# Side-chain replacements in a minibinder against a LysR substrate-binding domain

The binder covered a composite surface on its target, a LysR substrate-binding domain-containing protein from Bacillota: the edge of a β-strand, a neighbouring helix bearing aromatic and aliphatic side chains, and a more polar rim. The starting design, a 70-residue minibinder, met this surface mainly with its first helix and third strand.

Target sequence: MQGLYVCRGYRQFYKGSGEIKLYTIGSQSACWDFERDYPLINCETDSFIMPALGRDDDVVSLFDRNGIVPNIHFTTLENFATMAMIEKGLGMSVMNNLITEKWNCDVVKIPVDPPSRITLGLAVPSYKQASPAVKRFIKYAVERLKKIE

Starting binder sequence: MDEEVLERMFERLEEAIRSFSSSGDDDSLRVSRTVSSDDLGGRFEVNFELIRLDGSIIVLVSIREIERED

Modelled complex:
Amino acid sequence: MQGLYVCRGYRQFYKGSGEIKLYTIGSQSACWDFERDYPLINCETDSFIMPALGRDDDVVSLFDRNGIVPNIHFTTLENFATMAMIEKGLGMSVMNNLITEKWNCDVVKIPVDPPSRITLGLAVPSYKQASPAVKRFIKYAVERLKKIE
Amino acid sequence: MDEEVLERMFERLEEAIRSFSSSGDDDSLRVSRTVSSDDLGGRFEVNFELIRLDGSIIVLVSIREIERED
């Protein structure tokens, strides 16, 4: 159990139920080092495509946490446009794995270094006082979310 | 609550997580769904509110059992 979470009277929550991994997404036609994870610092020199007009908090916070200023060549409105531009060799980006599963695009996914993840948590007002249905679901979902990547 | 209902609730949760994680410009997402089982496992209203907090996606969960008519 992690920390106190306060929203609309919530006093307790579960954290770390699962993680969504972030990946470097690149063109098939570019040369990639598949023997190593992609050094995130390379976003300062590689042609970076910033998704969602720079409003993707997961991507923005990743660069902020690492003190990295990406070399933004393009900014896109939507993920399909980003994927299509990468397919055409116009640049690379960083995305979580769930975004890339939505589209059947001819791209390369390479894990980032340092490893970057979005943590998933479930919250209830009080687990001790929760109904049997809520308790049963939380236990079920915690185990299932461990398998989401 | 039987496992069929649990799985259907989780499917709604997974869909919500996937939708929310792929849209970086939303502060929150609220999902309300009714789930039931074919074998009298009951009917439930499940509510998820997804928010971003400190590098996490937090899902606020509530579940209410729905009384069947007849």
């Amino acid at each position: 159990m992690q920390g106190l979470y306060v929203c609309r009277g919530y006093r307790q929550f579960y954290k770390g139920s699962g993680e969504i991994k972030l990946y470097t997404i690149g063109s098939q036609s570019a040369c990639w080092d598949f023997e190593r994870d992609y050094p995130l610092i390379n976003c300062e020199t590689d042609s970076f495509i910033m998704p969602a007009l720079g409003r993707d908090d997961d991507v923005v916070s990743l660069f902020d946490r690492n003190g990295i200023v990406p070399n933004i060549h393009f900014t896109t409105l939507e993920n399909f446009a980003t994927m299509a531009m990468i397919e055409k060799g116009l640049g690379m980006s960083v995305m979580n794995n769930l975004i890339t599963e939505k589209w059947n695009c001819d791209v390369v996914k390479i894990p980032v270094d340092p490893p970057s993840r979005i943590t998933l948590g479930l919250a209830v007002p009080s687990y001790k006082q929760a109904s049997p249905a809520v308790k049963r679901f939380i236990k079920y979902a915690v185990e299932r979310l461990k398998k989401i990547e | 609550m039987d496992e069929e209902v649990l799985e259907r609730m989780f499917e709604r949760l997974e869909e919500a997580i996937r939708s929310f994680s792929s849209s970086g410009d939303d502060d929150s997402l609220r999902v309300s769904r009714t789930v039931s089982s074919d074998d009298l496992g009951g009917r439930f209203e499940v509510n998820f509110e997804l928010i971003r907090l400190d590098g996490s996606i937090i899902v606020l969960v509530s579940i209410r059992e729905i009384e069947r008519e007849d």

Nothing was tested at the bench; all structures and effects on binding were predicted by a model. Each step was made on the current lead, the best design up to that point, and compared with it.

## 1. I58N

I58N was predicted to make the binder neither tighter nor looser than the starting design, which remained the lead. Binder Ile58, in the third strand, had rested against target Tyr5, whereas asparagine only grazed target Tyr5 and Gly121. This hydrophobic contact apparently contributed little.

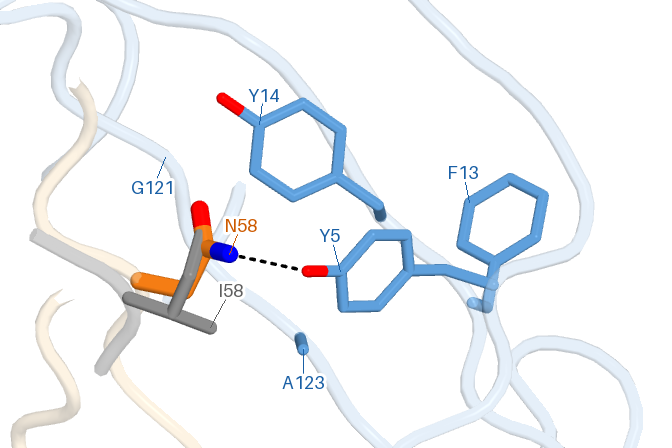
I58N is shown with the old side chain in gray, the new one in orange, and target Tyr5, Phe13, Tyr14, Gly121 and Ala123 in blue. Each close-up shows one of several predicted models, with close polar atoms joined by dashes; the text follows the consensus of the predictions, so the two can differ.

## 2. R30G+I57A

The next step, R30G+I57A, hurt predicted binding and was dropped. Glycine removed an arginine from the binder's first strand that had lain near the like-charged target Arg8. In the third strand, Ala57 kept the backbone hydrogen bonds to target Thr119 and Gly121 but lost the isoleucine's packing against target Ile118 and Leu120. Either the lost packing or a strand loosened by glycine could have outweighed any relief of charge repulsion.

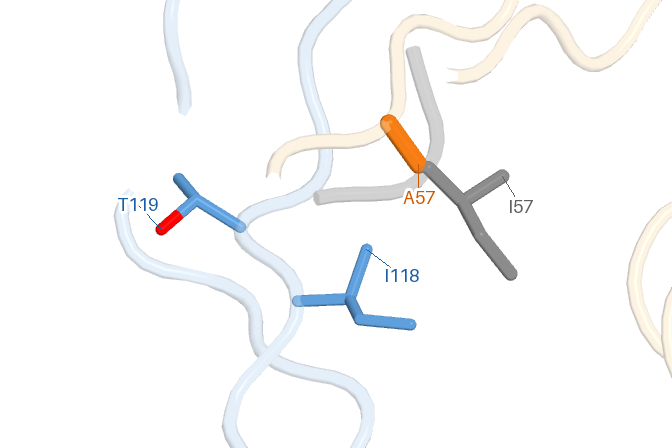
I57A is shown beside target Ile118 and Thr119, with the old binder laid onto the new pose.

## 3. D39K+V59I

Given D39K+V59I, the variant was expected to surpass the starting design in binding, and it became the current lead. Binder loop position 39 made no lasting target contact with either charge. Ile59, in the third strand, kept the valine's backbone bonds to target Gly121 and Ala123 and its contact with target Leu122. Elsewhere, binder Met1 gained a backbone hydrogen bond to target Arg136, and binder Ile51 met target Arg8. The extra carbon of isoleucine may have filled the interface better, but neither replacement was tried alone.

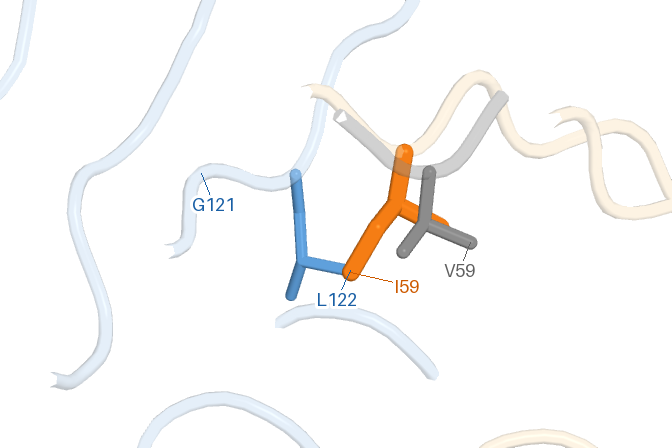
V59I is shown with target Gly121 and Leu122.

## 4. L6W+L13M

Introducing L6W+L13M sharply lowered computed binding, and the lead stood. In the binder's first helix, Trp6 touched the same target residues as leucine had (Arg136, Phe137 and Tyr140), while Met13 exchanged target Phe137 for Leu122 and Leu145. Binder Met1 lost its hold on target Ala133 and Arg136, although contacts formed farther along the helix. The bulky indole, the redirected side chain at 13, or both may have disturbed how the helix sat.

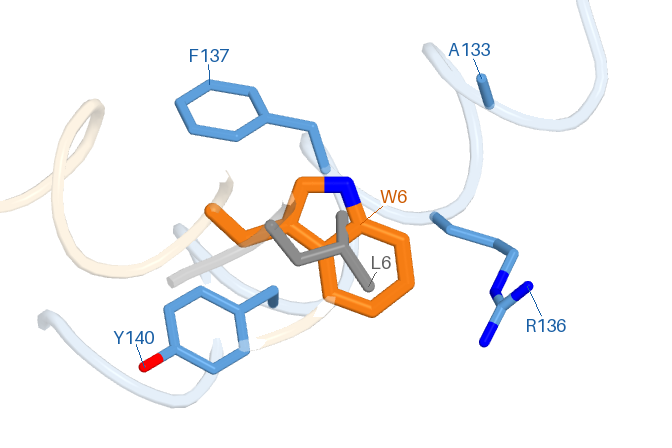
L6W is shown with target Ala133, Arg136, Phe137 and Tyr140.

## 5. S22L+I57G

S22L+I57G was predicted to give a far looser binder and was discarded. Leu22, in the binder's first helix, leaned on target Ile99 but lacked the serine's backbone hydrogen bond to target Asn79. Binder Gly57 preserved the strand pairing while giving up contact with target Ile118 and Leu120. Both steps that shortened Ile57 thus fared poorly, suggesting that its side chain mattered, though each included another replacement.

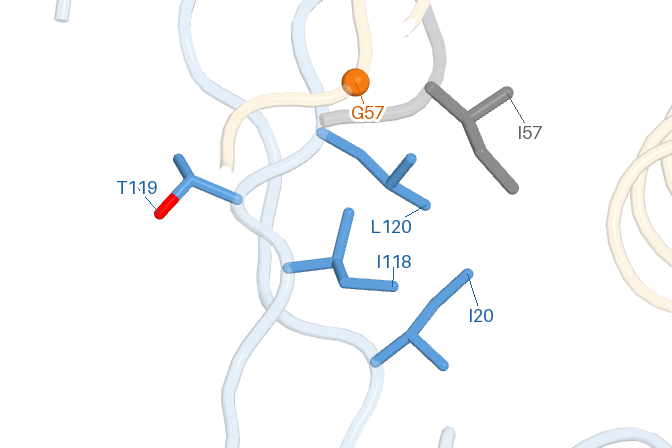
I57G is shown with target Ile20, Ile118, Thr119 and Leu120.

## 6. S56E

As for S56E, it weakened modelled binding and was not kept. At the start of the binder's third strand, glutamate retained the serine's contact with target Thr119 and added a hydrogen bond to target Tyr5 and a salt bridge to target Lys15. These gains did not explain the outcome. Possibly, stripping water from the carboxylate cost more than the new bonds returned.

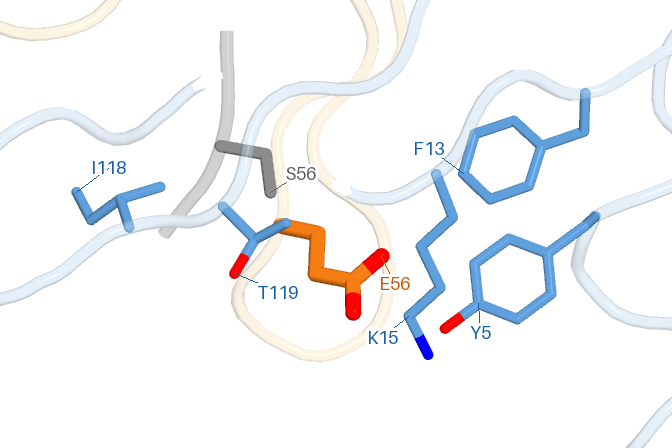
S56E is shown with target Tyr5, Phe13, Lys15, Ile118 and Thr119.

## 7. F10W

With F10W, the variant was expected to bind about as well as the current lead, which was retained. Phe10, in the binder's first helix, had nestled against target Tyr140, Ala141, Arg144 and Leu145. Tryptophan kept these partners and reached target Ile148, while binder Met1 lost its backbone bond to target Arg136. The site seemed to accept a larger ring without rewarding it.

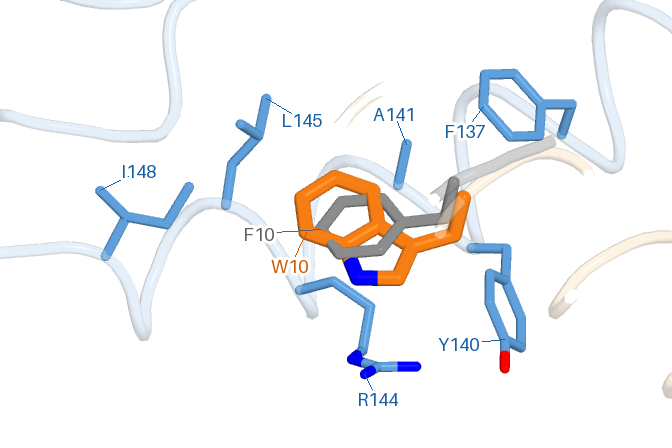
F10W is shown with target Phe137, Tyr140, Ala141, Arg144, Leu145 and Ile148.

## 8. D54Y+I59S

Introducing D54Y+I59S lowered predicted binding, so the lead was unchanged. Asp54, in a binder loop, had only brushed target Tyr5, and tyrosine found no stable partner. Binder Ser59 maintained the backbone bonds to target Gly121 and Ala123 but no longer packed against target Leu122. A small polar group at this hydrophobic site was the likelier cause, although the two effects were not separated.

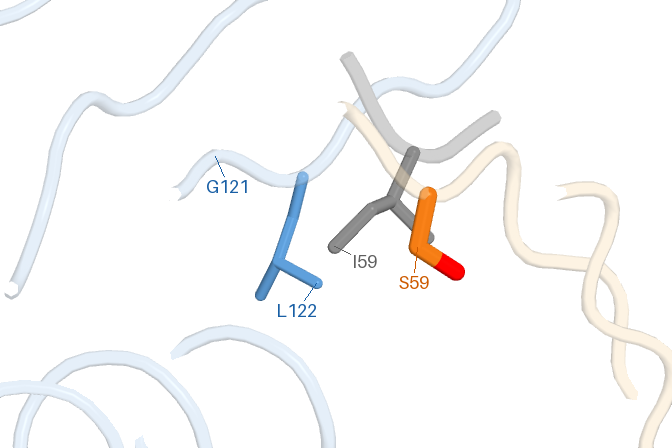
I59S is shown with target Gly121 and Leu122.

## 9. I51V

I51V made the modelled interaction neither tighter nor looser and was not adopted. Ile51, in the binder's second strand, had lain against target Arg8, while the shorter valine scarcely reached target Cys7 and Arg8. That packing, which had appeared in step 3, therefore seemed dispensable.

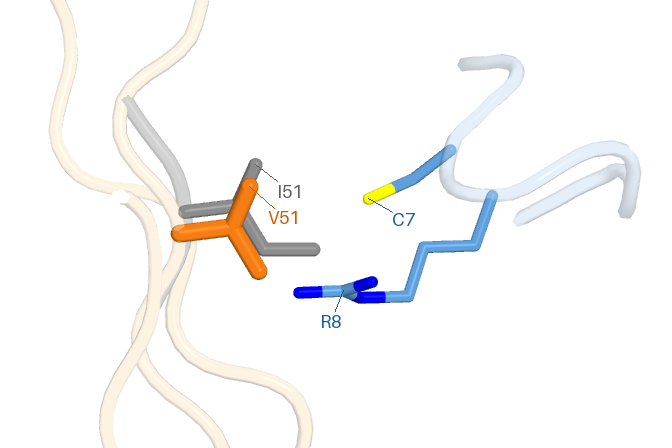
I51V is shown with target Cys7 and Arg8.

## 10. I59L

The next replacement, I59L, severely hurt predicted binding, and isoleucine stayed. Binder Leu59 still bonded to the backbone of target Gly121 and Ala123 and touched target Leu122, although binder Ser21 lost its backbone bond to target Asn96. The local contacts did not account for so large a loss. Valine and isoleucine branch at the β-carbon and favor strands, unlike leucine and serine, so side-chain shape plausibly mattered here as well as hydrophobicity.

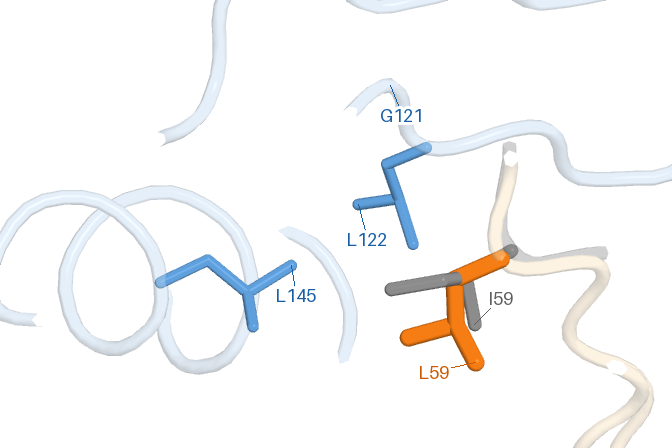
I59L is shown with target Gly121, Leu122 and Leu145.

## 11. S21A

Given S21A, the variant was expected to bind better than the current lead and took its place, carrying D39K+V59I along. Position 21, in the binder's first helix, bonded to target Asn96 through its backbone both before and after, so the contacts offered no explanation. Alanine favors helices more than serine does, and it may have steadied this segment or avoided burying an unpaired hydroxyl.

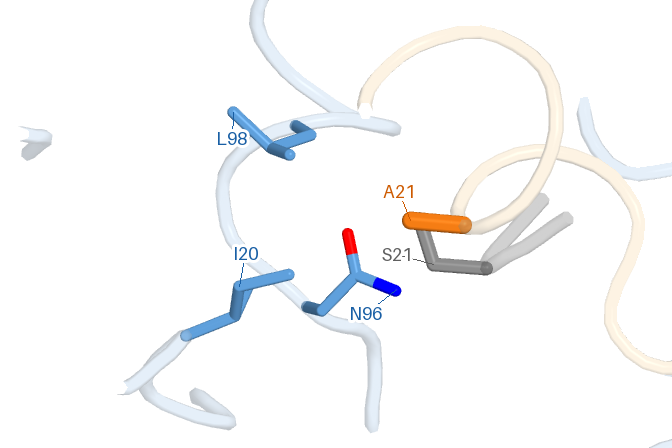
S21A is shown with target Ile20, Asn96 and Leu98.

## 12. E7R

Introducing E7R left computed binding essentially intact, and the lead did not change. Glu7, in the binder's first helix, had formed a hydrogen bond to target Tyr140 and a salt bridge to target Arg144. Arginine lost both and merely skimmed that tyrosine, while binder Ile17, Ala21 and Ile59 gained packing. The polar bonds may have been worth little in competition with water, or the new packing may have compensated.

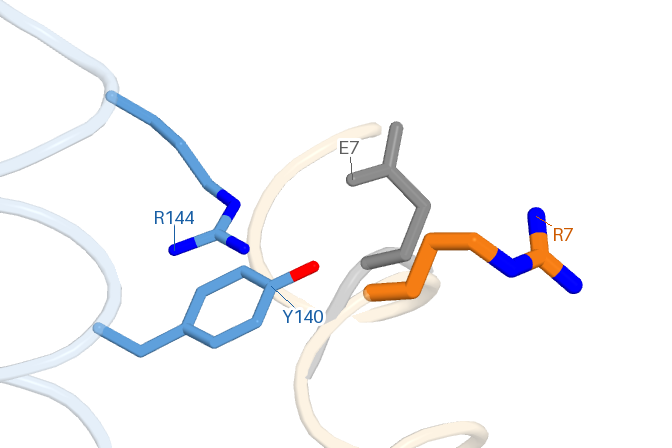
E7R is shown with target Tyr140 and Arg144.

## 13. G55T

G55T was predicted to make a looser binder and was set aside. In the loop leading into the binder's third strand, threonine kept the glycine's backbone hydrogen bond to target Thr119, so no lost contact explained the decline. Glycine readily adopts backbone angles that strain a β-branched residue, and this turn may have needed that freedom.

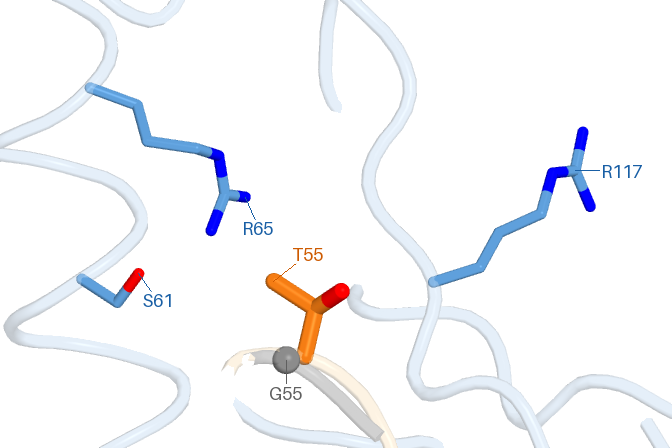
G55T is shown with target Ser61, Arg65 and Arg117.

## 14. E7R+L53E

The pair E7R+L53E did not appreciably change predicted binding and was not carried forward. Binder Arg7 again gave up the bonds to target Tyr140 and Arg144. In the binder's second strand, Leu53 had no persistent target contact in the current lead, whereas glutamate formed a hydrogen bond to target Tyr5. Since E7R alone had been neutral, the new bond appeared to add little.

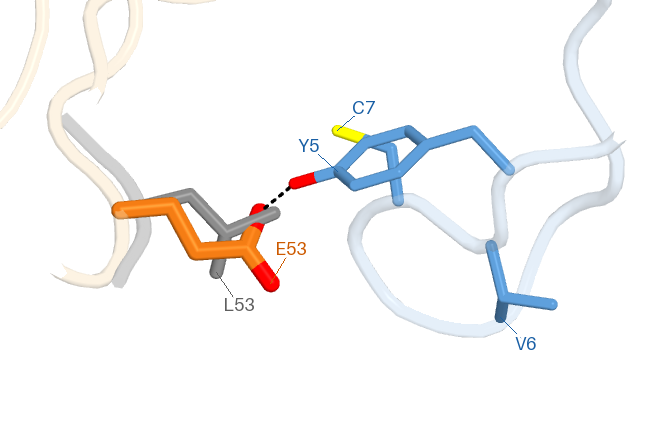
L53E is shown with target Tyr5, Val6 and Cys7.

## 15. F48R

With F48R, binding was expected to fall far short of the current lead, and the variant was rejected. Phe48, in the binder's second strand, had pressed against target Phe137, but arginine made no sustained target contact. Binder Leu13 also parted from target Phe137, and binder Ile17 from target Leu120. A charge in this hydrophobic cluster probably disrupted its packing, and a new salt bridge from binder Glu14 to target Arg144 did not make up the loss.

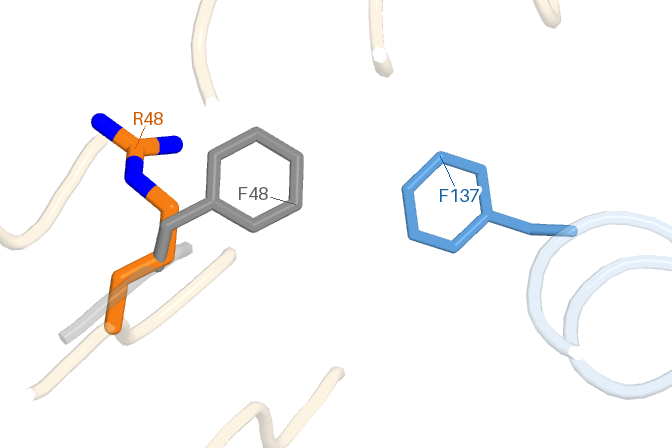
F48R is shown with target Phe137.

## 16. S22R

Introducing S22R raised predicted binding, and the variant became the current lead. Arg22, in the binder's first helix, preserved the backbone bond to target Asn79. It also lay along target Ile99 and Lys102, hydrogen-bonded to the backbone of target Leu98, and formed a salt bridge with target Glu101. Arginine appeared to suit this patch because its aliphatic stem could cover nonpolar surface while its charged tip reached oxygen atoms beyond the range of serine.

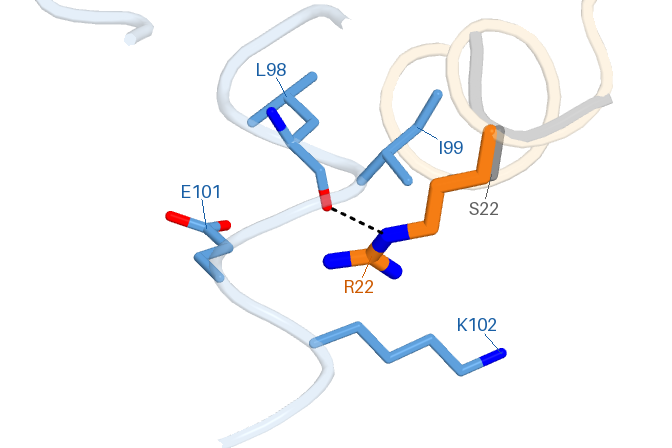
S22R is shown with target Leu98, Ile99, Glu101 and Lys102.

## 17. L53E

L53E alone was predicted to leave the binder neither tighter nor looser, and the lead was kept. In the binder's second strand, leucine had made only glancing contact with target Tyr5 and Val6, and glutamate did the same while also brushing target Cys7. The hydrogen bond of step 14 did not recur, consistent with a tolerant position at the interface's edge.

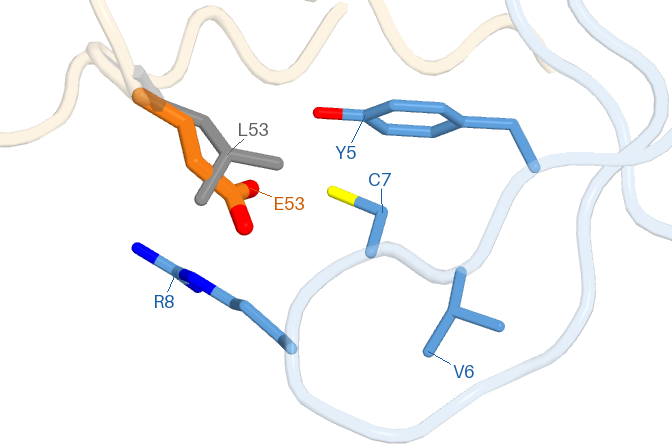
L53E is shown with target Tyr5, Val6, Cys7 and Arg8.

## The resulting design

The best design carried D39K+V59I+S21A+S22R. It was predicted to bind far better than the starting design, and its interface was modelled with confidence.

Final binder sequence: MDEEVLERMFERLEEAIRSFARSGDDDSLRVSRTVSSDKLGGRFEVNFELIRLDGSIIILVSIREIERED

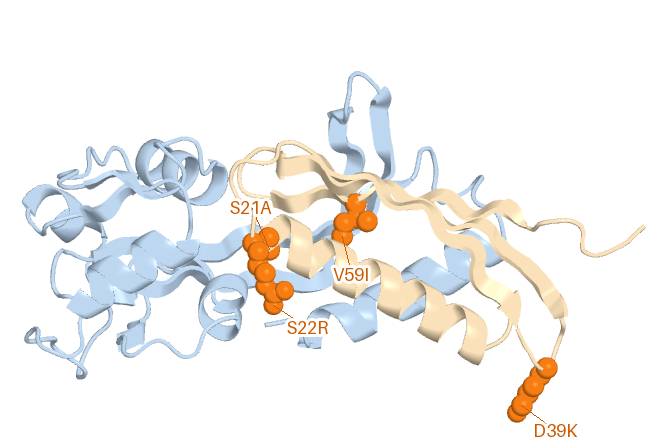
The final complex is shown with the target in pale blue, the binder in pale orange, and the side chains that differ from the start as orange spheres.

## What the predictions favored

The predictions favored a binder whose residues 55, 57, 59 and 61 paired through their backbones with target Thr119, Gly121 and Ala123. Pairing alone seemed insufficient, since it survived in several poorer variants. The preferred binder had glycine at 55, isoleucine at 57 over target Ile118 and Leu120, and a β-branched hydrophobic residue at 59 against target Leu122.

Beside this strand, binder Leu6, Met9, Leu13, Phe48, Val61 and Ile63 formed a nonpolar cluster around target Phe137, while phenylalanine or tryptophan at binder position 10 covered the target helix farther along. On the polar rim, the predictions favored alanine at binder position 21 and arginine at 22, reaching target Glu101. Binder positions 7, 51, 53 and 58 tolerated the replacements tried without benefiting.

The clearest replacements to avoid were arginine at binder position 48 and leucine at 59, followed by threonine at 55 and glutamate at 56. Paired replacements also argued, less directly, against small residues at 57 or 59 and against combining tryptophan at 6 with methionine at 13.